Student: What makes this site chemically awkward for a binder?

Tutor: It mixes greasy and charged surface. The target is a putative acetyltransferase from Alphaproteobacteria. At the site, its Trp141, Trp167, Tyr172 and Trp173 offer broad aromatic faces, while Asp27, Glu28, Glu29 and Glu140 bring negative charge and Lys170 brings positive. A binder has to cover the first group without stranding the second. Everything we discuss, structures and binding effects alike, is calculated; none of it has been measured.

Student: Here are the two chains, each numbered sequentially from its first residue, so the nanobody numbers are not a standard antibody scheme.
Target: MLLPLLRQTTPSDWPGLDTLYGDAFPDEELRPLVKDLLEFDRGILSILAEQEGAICGHVIFTMCPVGDEKAAVAALLGPLAVSPSQQCTGIGTALVREGFEQGKAASASIALVLGDPAYYGRFGFTAERRIDPPFPLPEEWTGAWQSVRLSGDGNAPIGPLQVPAPWDKKTYWQP
Starting nanobody: QVQLQESGGGLVQAGGSLRLSCAASGNTSSIFGYGWYRQAPGKEREFVAAIMLFSFKVYADSVKGRFTISRDNAKNTVYLQMNSLKPEDTAVYYCASNGLDYWGQGTQVTVSS

Predicted complex (target, then binder):
């Protein structure tokens, strides 16, 4: 089996990304969010997976300040898309781990995700209690707000996560 | 402005099944998360299930394994498939969205023993 090629997205990738998200998420419309994040660009780590010239996966990490810190010390994971024909082949894992490395290289000490603990636990994500999500979560969802340290140095960040405008909508954080 | 309308409730014997629907209308392009809540007589409204961004699904412990939430984006509709129903599931079931800003009128589910 060939390993996927991981690379940064460029604007010319949009048609392939448009198809990927339509295929990976047939029951919800994520493409406006992806487009807004890519157009925002500042602090957006956008990594795609390519196999034999076809886009088969994509992940975004959004670099965010926490509390009163001006530096973006947190990397917010989302979205993560893998072509349905390529699921369970390790592409999602490769994308998340590459995103961890790029986030760390960009000085993030922690990664965050709102997602299924059964999936994200494999990457070391555990429930996050010190960094507040942009909008209050229902009590039943607190285990889904998760973090993993990217760096063992320094104190863990505390306070509200500061997200850019594309993420600043409560419909993404509440039912 | 979004309107939510539940349907599919009714009377069913214990061990039976029902499928609830929540149809959304209006400015639905701004809505991603949906939740099902229920309220039994004399009790507080409680969480049942939610479907979130990236199709992440959350269930209350009391319904896990028996209820399944799903979505049909083309119809702007969210479903709750309720299997192995128990008398304790008797309640008015409500659909909510947009951070609980929008609520339906509710649909009655009655499970007889």
């Amino acid at each position: 089996m060939l390993l996927p090629l991981l690379r940064q997205t460029t604007p010319s990738d949009w048609p392939g990304l448009d198809t990927l998200y339509g295929d990976a998420f047939p029951d919800e419309e994520l493409r406006p969010l992806v487009k807004d994040l890519l157009e925002f660009d500042r602090g957006i780590l956008s990594i795609l997976a390519e196999q034999e010239g076809a886009i088969c996966g994509h992940v975004i990490f959004t670099m965010c300040p926490v509390g009163d810190e001006k530096a973006a010390v947190a990397a917010l994971l989302g979205p993560l898309a893998v072509s349905p024909s390529q699921q369970c082949t390790g592409i999602g894992t490769a994308l998340v781990r590459e995103g961890f490395e790029q986030g760390k290289a960009a000085s993030a000490s922690i990664a965050l995700v709102l997602g299924d603990p059964a999936y994200y636990g494999r990457f070391g994500f555990t429930a996050e209690r010190r960094i507040d999500p942009p909008f209050p979560l229902p009590e039943e969802w607190t285990g889904a707000w998760q973090s993993v340290r990217l760096s063992g140095d320094g104190n863990a960040p505390i306070g509200p996560l500061q997200v850019p405008a594309p993420w600043d909508k409560k419909t993404y954080w509440q039912p | 402005q979004v309107q939510l309308q539940e349907s599919g409730g009714g009377l069913v014997q214990a061990g039976g099944s029902l499928r609830l629907s929540c149809a959304a209308s209006g400015n639905t392009s701004s809505i991603f998360g949906y939740g099902w809540y229920r309220q039994a007589p004399g009790k507080e409204r409680e969480f049942v299930a939610a479907i979130m961004l990236f199709s992440f699904k959350v269930y209350a412990d009391s319904v896990k394994g028996r209820f399944t939430i799903s979505r049909d984006n083309a119809k702007n509709t969210v479903y709750l498939q309720m299997n192995s129903l128990k008398p304790e599931d008797t309640a008015v079931y409500y659909c909510a969205s947009n951070g609980l800003d929008y609520w339906g009128q509710g649909t009655q589910v009655t499970v007889s023993s």

Student: The first design carries S97K+D101G, both in CDR3. How does it compare with the start?

Tutor: It is predicted to weaken binding, so the start remains the working design. Asp101 of the binder forms a salt bridge with the target's Lys170, and Gly101 has no steady contact. Lys97 does gain a side-chain hydrogen bond to the backbone of Gln174 and rests against Pro175, where Ser97 made only light contact. A likely reason is that the new contacts don't repay the lost charge pairing, though the two edits aren't separated.

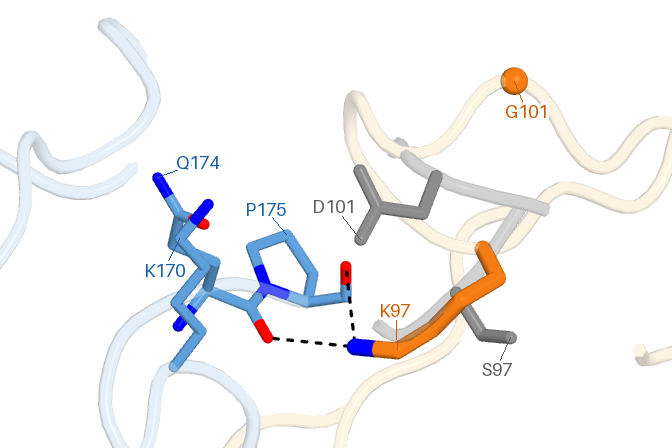
S97K and D101G in CDR3, with target residues Lys170, Gln174 and Pro175 (old side chains gray, new ones orange, target blue). Dashes in these pictures mark polar contacts in a single prediction; a bond that most other predictions lack is treated as absent in the text.

Student: Next, S97V+G99D, again in CDR3 of the starting design. What happens?

Tutor: Predicted affinity decreases by a large margin, and the start is kept. Val97 touches Pro175 as lightly as Ser97 did. Asp99 keeps glycine's backbone pairing with Pro175 and forms its own salt bridge with Lys170, but Asp101 loses its bridge to that same lysine. One acid seems to replace the other rather than add to it. That alone doesn't explain so large a drop, and the contacts offer no fuller answer.

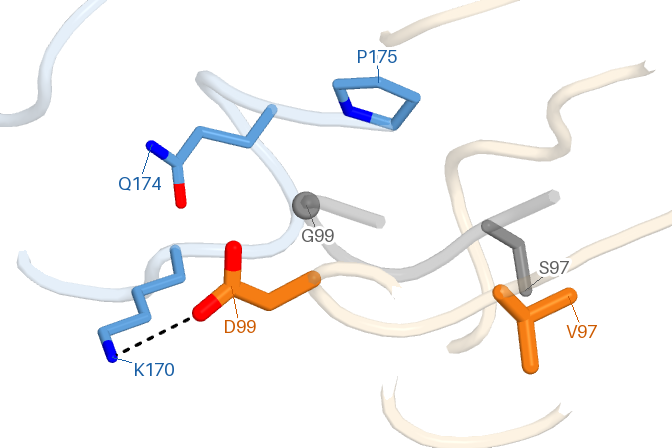
G99D and S97V in CDR3, beside target residues Lys170, Gln174 and Pro175.

Student: Now F54Y+N98G, one edit in CDR2 and one in CDR3. Does the pair help?

Tutor: Yes, it is predicted to improve binding and becomes the working design. Phe54 lies against the target's Leu30, Gly78 and Pro79, while its backbone hydrogen-bonds to Glu28. Tyr54 keeps all of that and adds Phe25. In CDR3, Asn98 gives up a backbone hydrogen bond with Pro175, and Gly98 only grazes Thr171 and Pro175. The extra contact at 54 may outweigh that loss, but this design can't divide the credit.

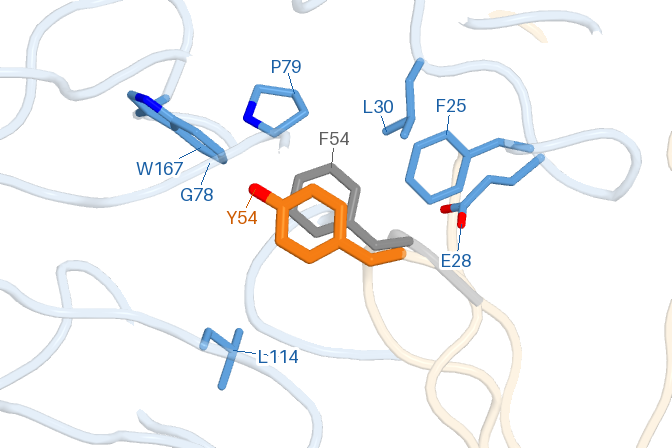
F54Y in CDR2, with target residues Phe25, Glu28, Leu30, Gly78, Pro79, Leu114 and Trp167.

Student: On top of those, V58L+L100E: a longer aliphatic in CDR2 and an acid in CDR3. Which way does it go?

Tutor: Predicted affinity increases, and both edits are carried forward. Val58 touches the target's Glu140 and Trp141; Leu58 holds both and reaches Pro138 as well. Glu100 loses leucine's side-chain contact with Pro175 but keeps the backbone hydrogen bond there. The longer side chain at 58 plausibly helps by covering more surface, yet the edits came together, so neither earns the gain alone.

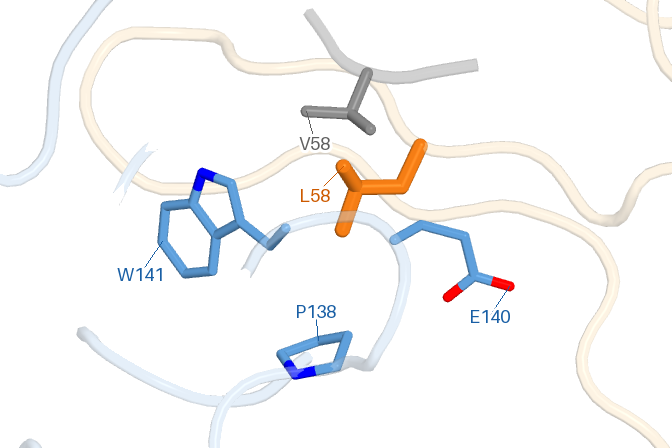
V58L in CDR2, with target residues Pro138, Glu140 and Trp141.

Student: What if Y54F is made by itself, putting phenylalanine back at that CDR2 position?

Tutor: This design is predicted to impair binding, so Tyr54 stays. It's a useful test, because only the hydroxyl is removed. Phe54 still touches Phe25, Leu30 and Pro79, regains Gly78, and keeps the backbone hydrogen bond to Glu28. Elsewhere, Leu58 loses Pro138 and Glu140. The polar hydroxyl seems to matter, although no hydrogen bond from it appears among the contacts, so its exact role is unclear.

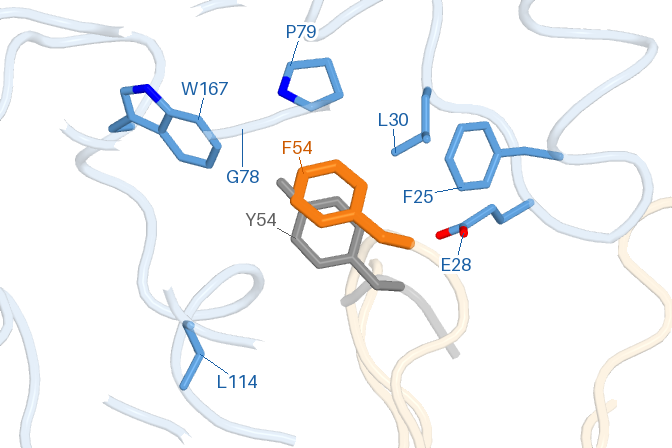
Y54F in CDR2, with target residues Phe25, Glu28, Leu30, Gly78, Pro79, Leu114 and Trp167.

Student: Staying in CDR2, how about L53R+Y54H?

Tutor: It is predicted to weaken binding severely, and the working design is unchanged. Before the edits, Leu53 covers the target's Trp141 and Trp167, and Tyr54 sits against Phe25, Leu30 and Pro79. Afterwards the model no longer settles on a reliable binding arrangement, so there are no new contacts to read. Putting a charged arginine where leucine met two tryptophans is a plausible cause, but histidine at 54 could share the blame.

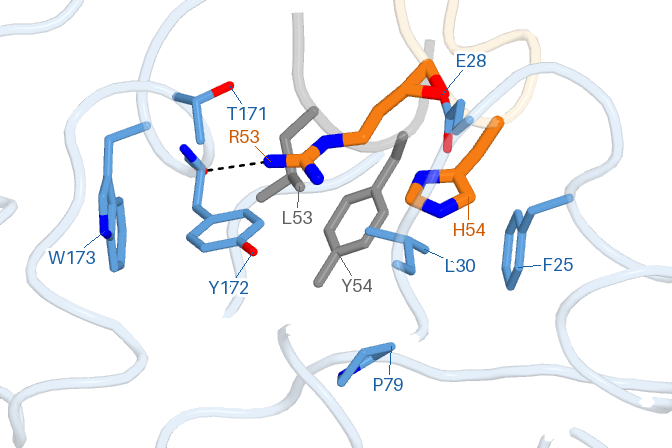
Y54H and L53R in CDR2, with target residues Phe25, Glu28, Leu30, Pro79, Thr171, Tyr172 and Trp173.

Student: And A50P+G99Q, which touches CDR2 and CDR3 at once?

Tutor: Predicted affinity falls sharply; neither edit is kept. In the working design Ala50 rests against the target's Pro175, and Gly99 pairs with that residue backbone to backbone. The model loses confidence in the new pose, so the fate of those contacts can't be traced. Both replacements are bulkier than the small residues they displace, which may disturb a close fit, but the design doesn't say which one does the harm.

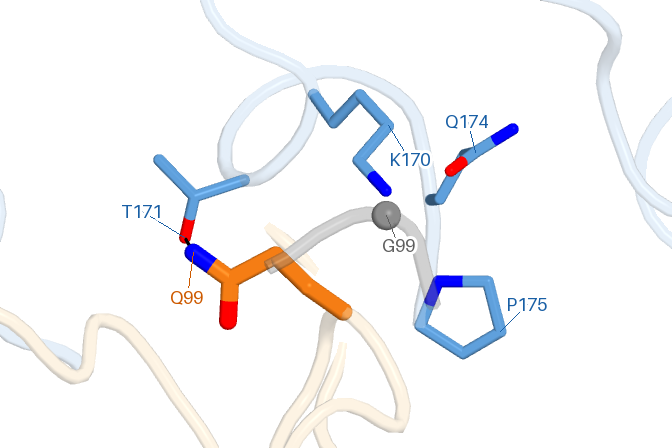
G99Q in CDR3, with target residues Lys170, Thr171, Gln174 and Pro175.

Student: Let's move to CDR1. What does F32N do as a lone edit?

Tutor: It is predicted to impair binding badly, so Phe32 remains. That phenylalanine touches Glu28, Glu29, Leu30, Thr171 and Tyr172 on the target, and its backbone hydrogen-bonds to Thr171. With Asn32, no dependable pose emerges. Asparagine is smaller and has no aromatic ring, so it probably can't cover the same surface.

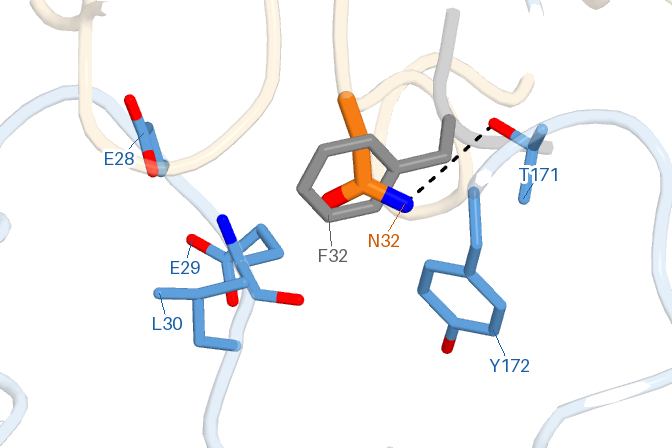
F32N in CDR1, with target residues Glu28, Glu29, Leu30, Thr171 and Tyr172.

Student: Then Y34L+F56Q, pairing a CDR1 edit with one in CDR2?

Tutor: The pair is predicted to weaken binding greatly and is dropped. Tyr34 makes only slight contact with the target's Pro175, whereas Phe56 lies against Gly115, Asp116, Trp141 and Ala144. The variant has no trustworthy pose to compare. Swapping an aromatic ring for a polar amide beside Trp141 is the likelier problem, judging by the contacts at stake, but the effect of Y34L is not isolated.

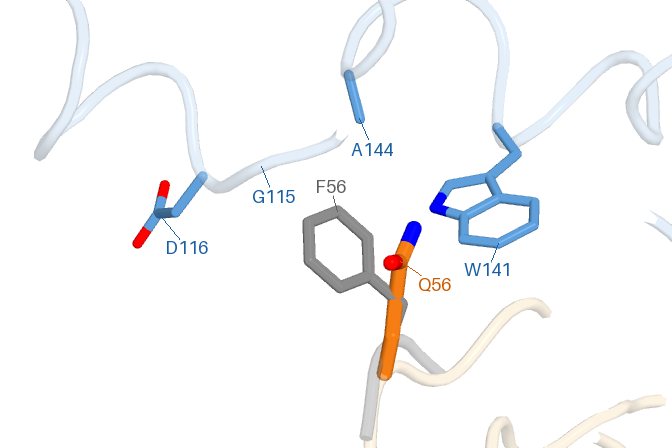
F56Q in CDR2, the variant laid onto the earlier design's pose, with target residues Gly115, Asp116, Trp141 and Ala144.

Student: L58I+S97R keeps position 58 aliphatic and adds a positive charge in CDR3. What is the result?

Tutor: Predicted affinity drops heavily, and the working design stands. Ile58 holds on to the target's Trp141 but loses Pro138 and Glu140, which Leu58 reached. Arg97 rests against Pro175, a contact Ser97 hardly made, and binder Arg71 gains a salt bridge with Glu28. Isoleucine's different branching may cost it that reach, though S97R could be contributing to the loss.

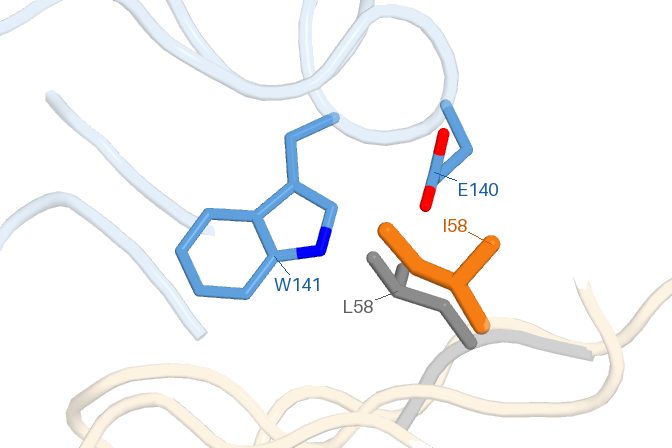
L58I in CDR2, with the old binder laid onto the new pose and target residues Glu140 and Trp141.

Student: Back to CDR1: F32W, a larger aromatic, on its own?

Tutor: It is predicted to impair binding by a wide margin, so Phe32 is kept. The working design has Phe32 against Glu28, Glu29, Leu30, Thr171 and Tyr172, and the model finds no convincing pose for Trp32. Since aromaticity is preserved, excess size is a reasonable suspect.

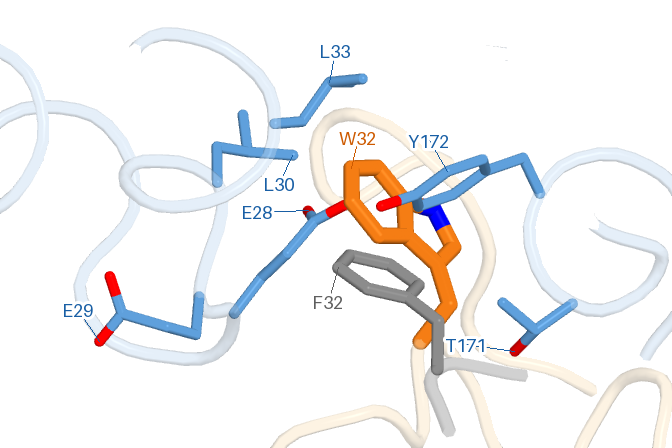
F32W in CDR1, with target residues Glu28, Glu29, Leu30, Leu33, Thr171 and Tyr172.

Student: Same position, F32H this time. Better or worse?

Tutor: Better: this edit is predicted to strengthen binding, and His32 joins the working design. Phenylalanine's contacts with Glu29 and Leu30 go, but Glu28, Thr171 and Tyr172 are still covered, and the backbone hydrogen bond to Thr171 survives. The side chain also gains a hydrogen bond to Glu28. Histidine is aromatic and polar at once, which probably suits a spot where an acid lies next to a tyrosine. As a single edit, it gets the credit.

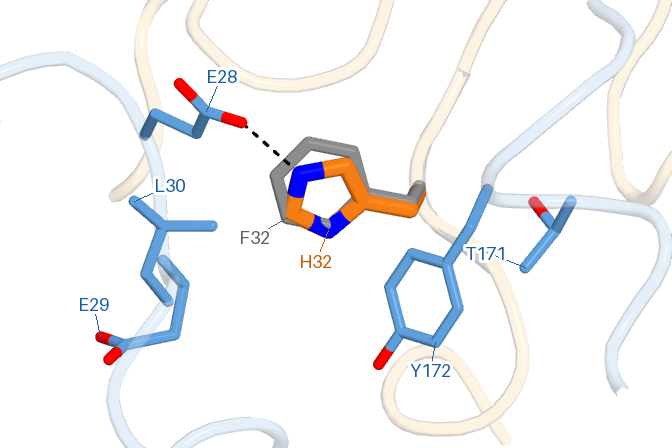
F32H in CDR1, with target residues Glu28, Glu29, Leu30, Thr171 and Tyr172.

Student: With His32 in place, what about Y54F+L58F in CDR2?

Tutor: Predicted affinity decreases, so Tyr54 and Leu58 stay. Phe54 gains the target's Phe25 and Gly78 and keeps the backbone hydrogen bond to Glu28. Phe58 holds Trp141 and picks up Ala144, but gives up Pro138 and Glu140. The setback fits the earlier lone Y54F, so losing the hydroxyl may again be part of it; what L58F adds can't be told apart.

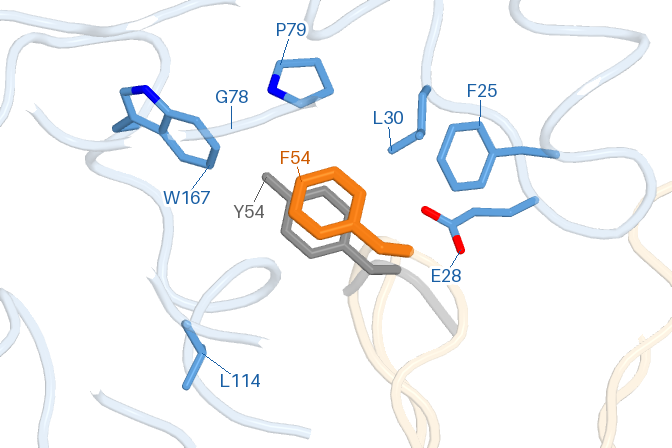
Y54F in CDR2, with target residues Phe25, Glu28, Leu30, Gly78, Pro79, Leu114 and Trp167.

Student: Next to His32 sits Gly33. What does G33R do?

Tutor: It is predicted to weaken binding by a large amount, and glycine is retained. Gly33 has no side chain to offer, but its backbone hydrogen-bonds with the target's Thr171. Arg33 forms a salt bridge with Glu28 and touches Gln174 and Pro175, yet that backbone bonding disappears and His32 loses its contact against Glu28. A bulky side chain probably doesn't fit here without disturbing its neighbors.

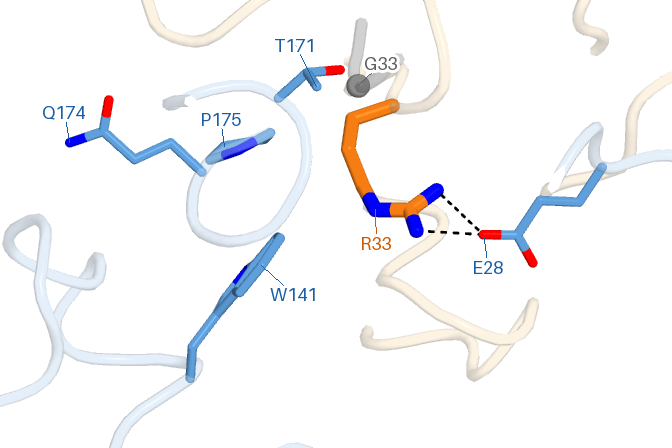
G33R in CDR1, with target residues Glu28, Trp141, Thr171, Gln174 and Pro175.

Student: And G33N+Y54M, a smaller polar residue in CDR1 with a flexible one in CDR2?

Tutor: That design is also predicted to impair binding strongly, and it is set aside. Asn33's side chain hydrogen-bonds to the backbone of Thr171, Tyr172 and Gln174, but Gly33's own backbone bonds vanish. His32 trades its hydrogen bond to Glu28 for one to Tyr172. Met54 keeps its backbone bond to Glu28 and touches Phe25, Pro79 and Leu80, while losing Leu30. More hydrogen bonds don't mean a better prediction here; the loss of tyrosine's ring and hydroxyl may contribute, but the edits can't be separated.

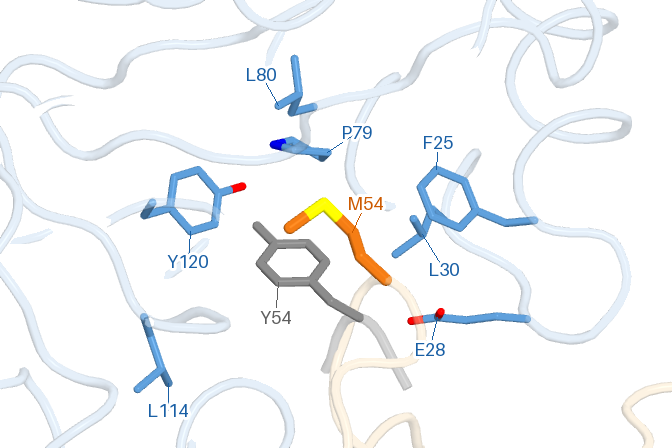
Y54M in CDR2, with target residues Phe25, Glu28, Leu30, Pro79, Leu80, Leu114 and Tyr120.

Student: So which design finishes best?

Tutor: The one with F32H+F54Y+V58L+N98G+L100E relative to the start. Its predicted affinity is far higher than the starting design's, and its modelled interface is confident.
Final nanobody: QVQLQESGGGLVQAGGSLRLSCAASGNTSSIHGYGWYRQAPGKEREFVAAIMLYSFKLYADSVKGRFTISRDNAKNTVYLQMNSLKPEDTAVYYCASGGEDYWGQGTQVTVSS

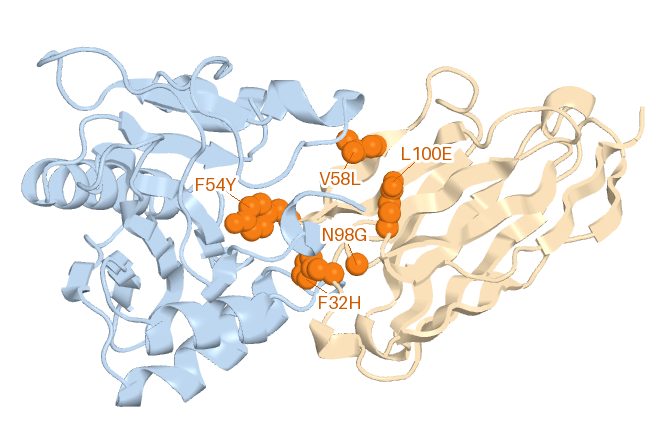
The whole final complex, target pale blue and binder pale orange, with the side chains that differ from the start as orange spheres.

Student: What does this target want from a binder, then?

Tutor: In CDR1, the predictions favor histidine at 32, aromatic and polar beside Glu28 and Tyr172; asparagine and tryptophan both fare far worse there. They favor glycine at 33, with its backbone bonded to Thr171, over arginine, and probably over asparagine.

In CDR2, they favor tyrosine at 54, since removing its hydroxyl alone hurts. Leucine looks best at 58, against Pro138, Glu140 and Trp141, but every edit there came with another. Keeping leucine at 53 and phenylalanine at 56 for the tryptophan-rich surface is sensible, with the same doubt, as is keeping alanine at 50.

In CDR3, the safer choice is to keep Asp101 facing Lys170 and a small glycine at 99 pairing with Pro175. Serine at 97 also looks worth leaving alone: lysine, valine and arginine all appear in weaker designs, though never by themselves. Gly98 and Glu100 belong to the best design, but their separate effects are unknown.

What to avoid, on these predictions, is charge against the tryptophans, bulk at the glycines, and trading an established contact for a new one simply because the new one looks stronger.